Scientist: The target is Mediator of RNA polymerase II transcription subunit 15 from Lepeophtheirus salmonis, possibly just one domain of it.

Its sequence is MGGYPDINLGSHKRDDREYIKRRKELRKHVPVLKTYLEEHSYSKNNILHQSLSALYRQLTDNSIRVPMHVLIRGEDLLRRNVLGNMDLKNSIMEVVWRSQEFRLAIAQKIDETMQLYGNSIHKSSKESESFIYKKARNKNEYLESAARILLHLRERSLKNSTLSTSINCNSKLINETKLFPSVP

The starting minibinder is MRLTPEQRRELIRLLREILARKAQGVSPQVENHLDILIYLAEKSLYQGTFESEENFEFFMEVARKAARGEDQ

Backbone model:
Amino acid sequence: MGGYPDINLGSHKRDDREYIKRRKELRKHVPVLKTYLEEHSYSKNNILHQSLSALYRQLTDNSIRVPMHVLIRGEDLLRRNVLGNMDLKNSIMEVVWRSQEFRLAIAQKIDETMQLYGNSIHKSSKESESFIYKKARNKNEYLESAARILLHLRERSLKNSTLSTSINCNSKLINETKLFPSVP
Amino acid sequence: MRLTPEQRRELIRLLREILARKAQGVSPQVENHLDILIYLAEKSLYQGTFESEENFEFFMEVARKAARGEDQ
Repeated sequence: MGGYPDINLGSHKRDDREYIKRRKELRKHVPVLKTYLEEHSYSKNNILHQSLSALYRQLTDNSIRVPMHVLIRGEDLLRRNVLGNMDLKNSIMEVVWRSQEFRLAIAQKIDETMQLYGNSIHKSSKESESFIYKKARNKNEYLESAARILLHLRERSLKNSTLSTSINCNSKLINETKLFPSVP
Repeated sequence: MRLTPEQRRELIRLLREILARKAQGVSPQVENHLDILIYLAEKSLYQGTFESEENFEFFMEVARKAARGEDQ
């Protein structure tokens, strides 16, 4: 099993073109890989984390070169350990976000935020959740709309609660359009 | 860090054993573990370096266990 002969001498130009093409395609996954490495940063002595960190540098540092078979092996690891897990996580999240249990948790979070900062929206937490749920086409839209409600409640409370240094008053008008777009 | 000639020879020995073990057939979980080790070994041998002495010693400990079939 001698895996390291001087095998690339005769095919160097074809290998260079294919290597560049494959590396360019893999670079599209660099943001996901970076996020994965950051979420698992305390696991850096984990062998998987070390291998994915090496791949990350290989993809982001143009001076680092490896044989084509090593690049392919790195691609396989990325797909199995990062991209496959992301697909499963996304699939589970699509089923879960429509469940009654998840929706009640979102409504409860809105209610807790209203108790903490006041209810400037003049709708119950359940009404607010129902509104964003009915309008959302996917989980990302649902969660973004929920986050906008939470930010609006906090920002309105801060602006209303204070004699504040009014220097920031000029930006108040923008915040209300973020949570309730003009198309209800 | 740069690999010494002795470290390179030992790494080649372990890589051969891990490749042989993979070729005999292993579970998918073990196969993924071995592929991680193979990637790091092949990359390190080509470059003549490893990220750090600490990472190298940890890698070698894990690789020796994998070569002997002592991984969980």

Where do they meet?

Colleague: The site is mainly helical, spanning target residues Ile47 to Gln58 and His69 to Asn81, with flanking loops. The binder rests its second helix there, supported by its third. All structures and outcomes here are computed predictions, with no measurements behind them.

Scientist: Can the binder substitution E42L be regarded as beneficial?

Colleague: No, it is predicted to be highly detrimental. Glu42, on helix 2, forms a salt bridge with the target's Arg73. Leucine cannot pair with that charge, which may be why the variant has no reliable pose.

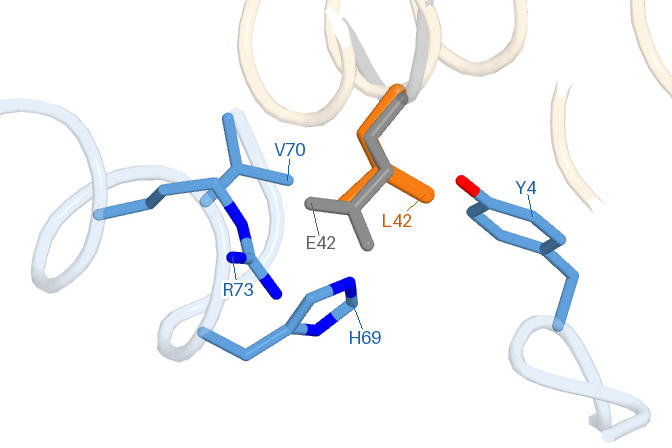
E42L overlaid on the earlier pose near target Val70 and Arg73, with the old side chain gray, the new one orange and target residues blue. Here and below, any dashes link polar atoms that lie close in one sampled model; only those that persist from model to model count as bonds in the text.

Scientist: Would I36L make the binder better?

Colleague: Probably, yes, by a wide margin. On helix 2, Ile36 lies against the target's Ile47, Leu48 and Leu77. Leucine trades Ile47 for Ser51, adding a backbone hydrogen bond there. Branching farther from the backbone may suit both the helix and this hydrophobic patch. I36L carries forward.

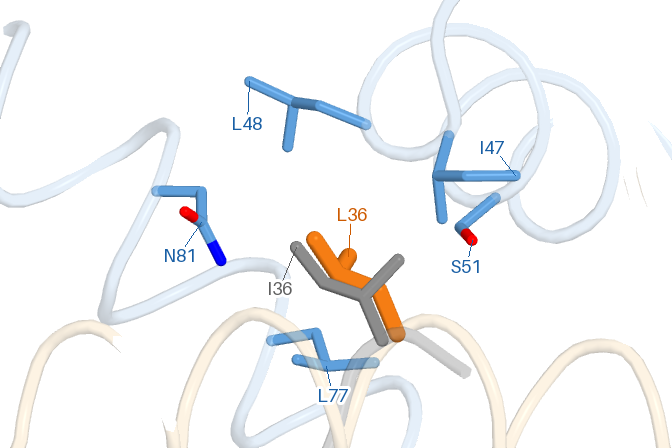
I36L with target Ile47, Leu48, Ser51 and Leu77.

Scientist: Does a variant with Y39H and Y46A retain less affinity than the best design so far?

Colleague: Yes, it is predicted to retain far less. Both sit on helix 2. Tyr39 nestles among target residues including Leu55, Val70 and Leu77 and hydrogen-bonds to the target's Gln58, while Tyr46 touches its Pro67. Smaller side chains plausibly leave gaps, but no dependable pose emerges, and neither substitution can be singled out.

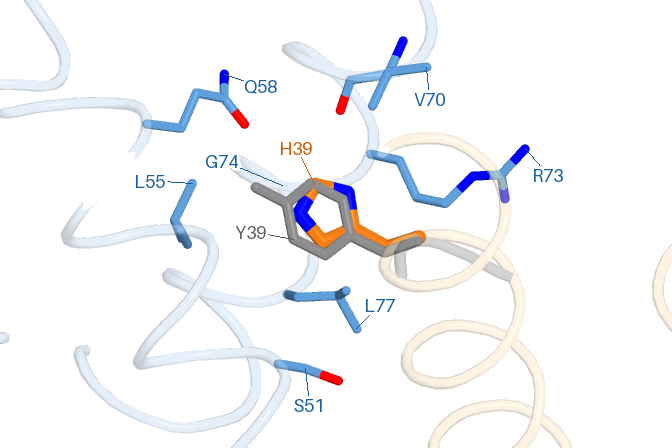
Y39H overlaid on the earlier pose, with target Leu55, Gln58, Val70 and Leu77.

Scientist: True or false: K43R strengthens binding.

Colleague: False; predicted binding is essentially unchanged. Arginine keeps this helix 2 position's contact with the target's Ala54 and adds a hydrogen bond to its Gln58. It also brings positive charge near the target's Arg57, perhaps cancelling the gain. Lys43 stays.

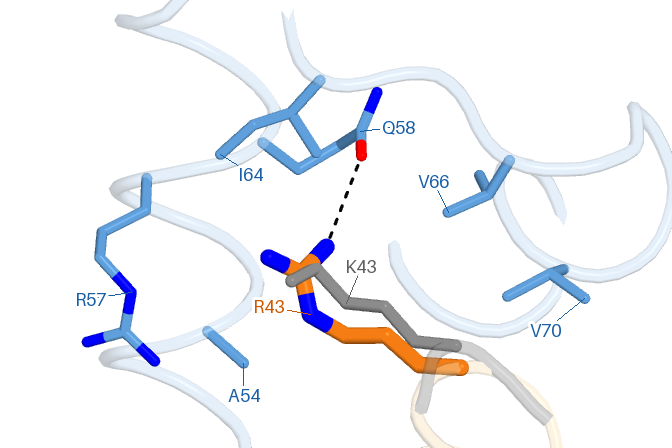
K43R with target Ala54, Arg57 and Gln58.

Scientist: Is F58L beneficial?

Colleague: No, it is predicted to be inconsequential. Phe58, on helix 3, covers the target's Asn45, Asn46 and Ile47, whereas leucine reaches only Asn45. The ring's extra coverage apparently adds little. Phe58 stays.

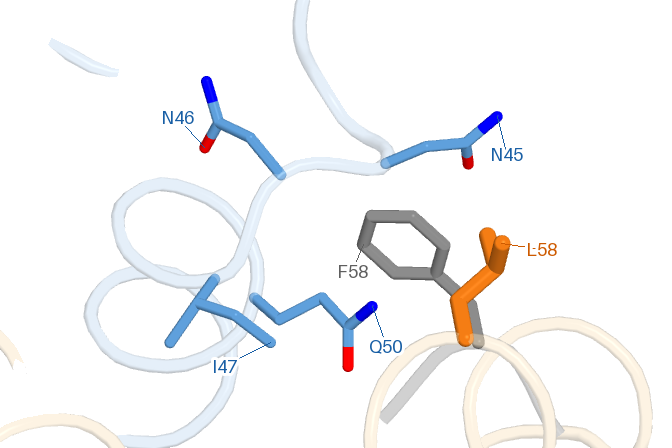
F58L with target Asn45, Asn46 and Ile47.

Scientist: Would I38Q with F50H make the binder better?

Colleague: Probably not; it looks worse. On helix 2, Gln38 keeps isoleucine's contact with the target's Arg73 and adds a hydrogen bond, but the binder's Asp35 loses its salt bridge to that arginine. In the binder's loop, Phe50 grazes the target's Gln50, while histidine makes no lasting contact. Either substitution could be responsible.

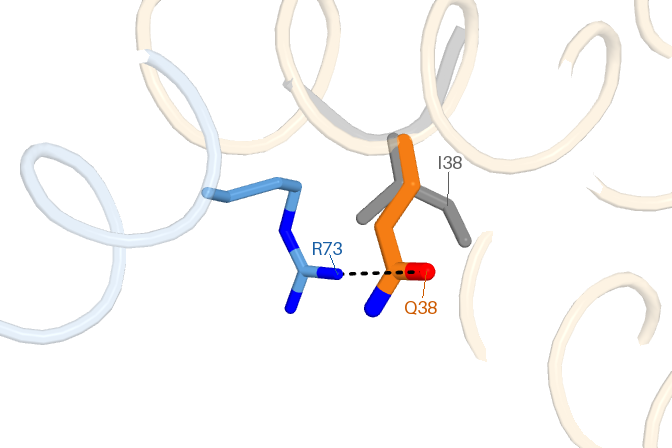
I38Q with target Arg73.

Scientist: Does the Y46L variant retain less affinity?

Colleague: Yes, far less is expected, and its placement becomes uncertain. This step changes Tyr46 alone, suggesting that its broad ring lies against the target's Pro67 in a way that neither leucine nor the earlier alanine can match.

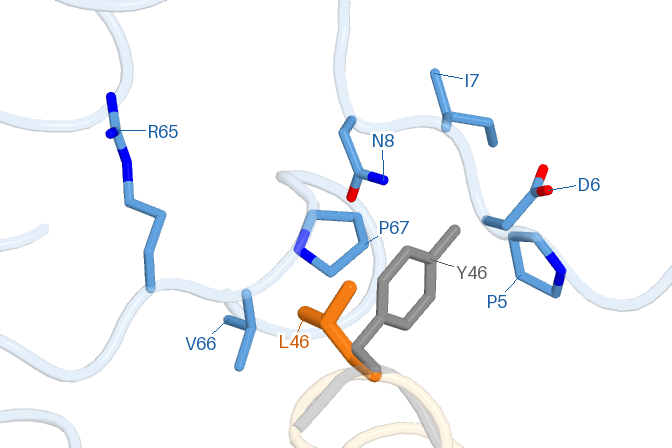
Y46L overlaid on the earlier pose, with target Ile7, Asn8 and Pro67.

Scientist: True or false: E42K with E51D strengthens binding.

Colleague: False; predicted binding gets much weaker, with no trustworthy pose. Glu42 touches the target's Val70 and pairs with its Arg73, which lysine would be expected to repel. Glu51, in the binder's loop, pairs with the target's Arg57, and aspartate has less reach. The charge reversal fits the E42L result, though this step cannot separate the two effects.

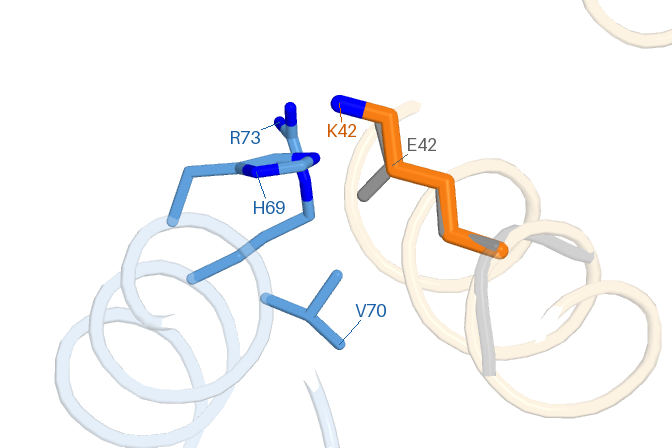
E42K overlaid on the earlier pose, with target His69, Val70 and Arg73.

Scientist: Can R16S be regarded as beneficial?

Colleague: No, it is predicted to be very detrimental. Arg16 reaches from helix 1 to hydrogen-bond with the backbone of the target's Gly2, while serine makes no steady contact. That bond hardly explains so large a drop; serine might also destabilize the helix.

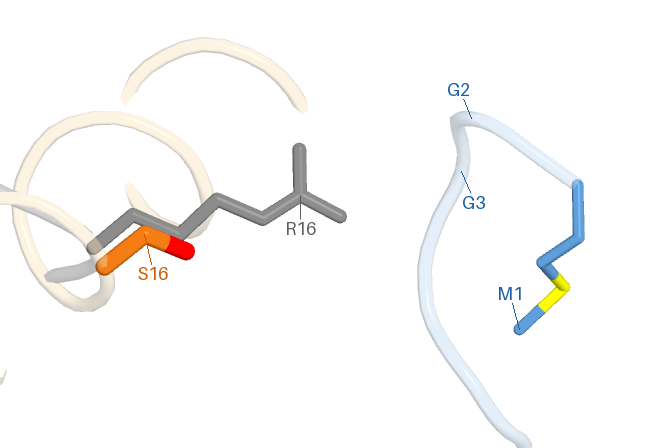
R16S with target Met1, Gly2 and Gly3.

Scientist: Would I38A with Y39M make the binder better?

Colleague: Probably not; it looks far worse, and no convincing pose forms. Alanine offers little of Ile38's surface against the target's Arg73, and methionine lacks Tyr39's ring and the hydroxyl suited to the target's Gln58. Both variants replacing Tyr39 fare badly, but each carries a second substitution.

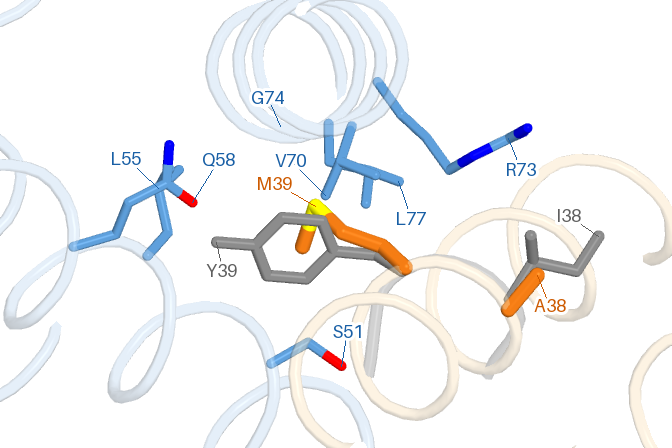
Y39M and I38A overlaid on the earlier pose, with target Leu55, Gln58, Arg73 and Leu77.

Scientist: Does the N32K variant retain less affinity?

Colleague: Yes, much less is predicted. Asn32, on helix 2, hydrogen-bonds to the target's Asn81, which lysine only brushes. The binder's Asp35 also loses its salt bridge with target Arg73. A short, neutral side chain probably suits this spot better than a positive one near the target's Arg80.

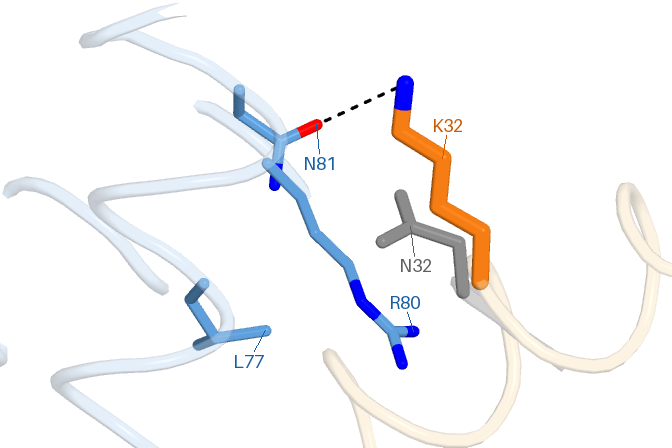
N32K with target Leu77, Arg80 and Asn81.

Scientist: True or false: I18V with K43F strengthens binding.

Colleague: True, predicted binding improves. Position 18, on helix 1, has no steady target contact either way. Lys43 touches only the target's Ala54, whereas phenylalanine also reaches its Arg57, Gln58, Ile64 and Val66. The binder's Gln47 gains a hydrogen bond to the backbone of target Arg65, though Glu51 loses its salt bridge. Broader hydrophobic packing is a plausible cause, but neither substitution is isolated. Both carry forward.

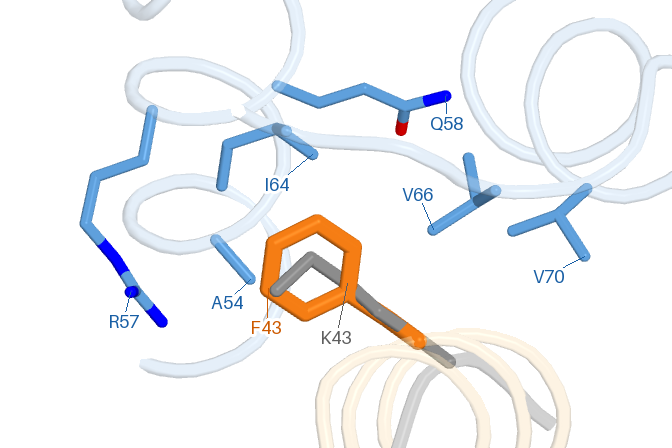
K43F with target Ala54, Arg57, Gln58, Ile64 and Val66.

Scientist: Is E54R beneficial?

Colleague: No, it is computed to be inconsequential. Glu54, on helix 3, scarcely meets the target's Asn45, and arginine finds no steady partner. Charge seems to matter little at this edge. Glu54 stays.

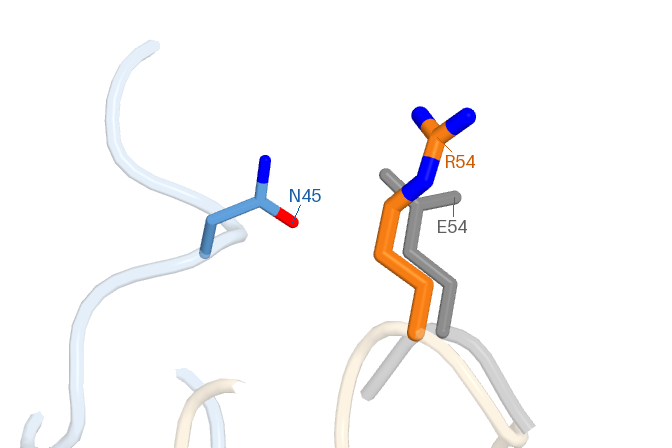
E54R with target Asn45.

Scientist: Would F43M make the binder better?

Colleague: Probably not; it looks unchanged. Methionine keeps the target's Gln58 and Val66 and adds Val70, while giving up Ala54, Arg57 and Ile64. The binder's Gln47 also loses its hydrogen bond. A sizeable nonpolar side chain appears sufficient here, with or without a ring. Phe43 stays.

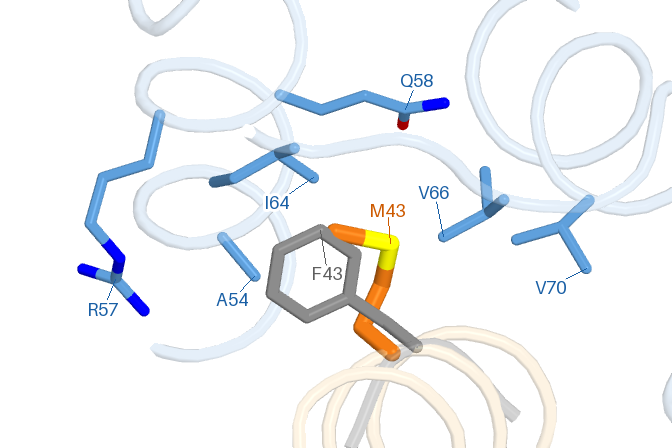
F43M with target Gln58, Ile64, Val66 and Val70.

Scientist: Does the F58Q variant retain less affinity?

Colleague: No, it is predicted to retain about the same. Glutamine gives up the target's Asn46 and Ile47 but still touches Asn45, hydrogen-bonding to its backbone and to the target's Gln50. Together with F58L, this suggests a tolerant position. Phe58 stays.

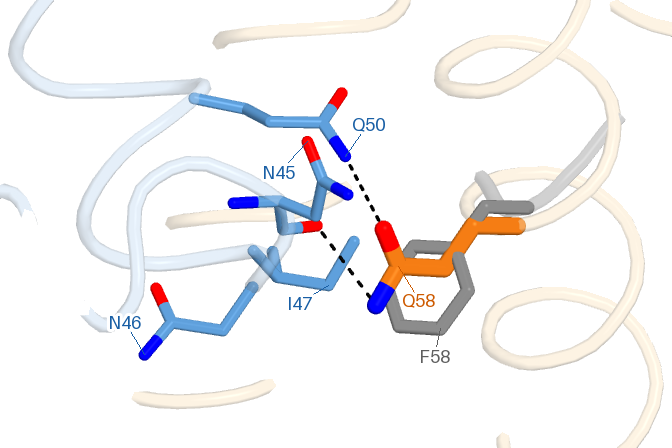
F58Q with target Asn45, Asn46, Ile47 and Gln50.

Scientist: Which design is best overall?

Colleague: The one carrying I18V, I36L and K43F, which is predicted to bind far better than the starting design and has a confidently modelled interface.

Its sequence is MRLTPEQRRELIRLLREVLARKAQGVSPQVENHLDLLIYLAEFSLYQGTFESEENFEFFMEVARKAARGEDQ

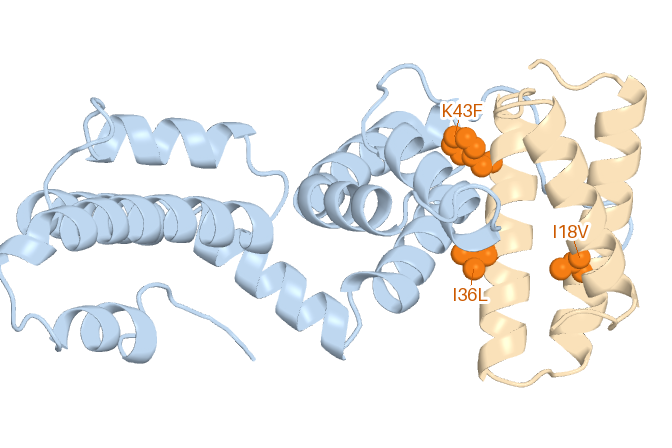
The final complex, with the target pale blue, the binder pale orange and side chains that differ from the start as orange spheres.

Scientist: So what does this target want from a binder?

Colleague: The predictions favor an interface carried by helix 2. They prefer leucine at binder position 36 against the target's Leu48, Ser51 and Leu77, glutamate at 42 facing its Arg73, tyrosine at 46 against its Pro67, and asparagine at 32 beside its Asn81. On less direct evidence, they favor the extensively packed Tyr39 and phenylalanine or methionine at 43 near the target's Val66. Arg16 on helix 1 is also worth keeping, while binder positions 54 and 58 tolerate change.

They argue against shrinking the tyrosines, removing the negative charge at 42, or placing lysine at 32 near the target's arginines. An added hydrogen bond alone does not promise a better design.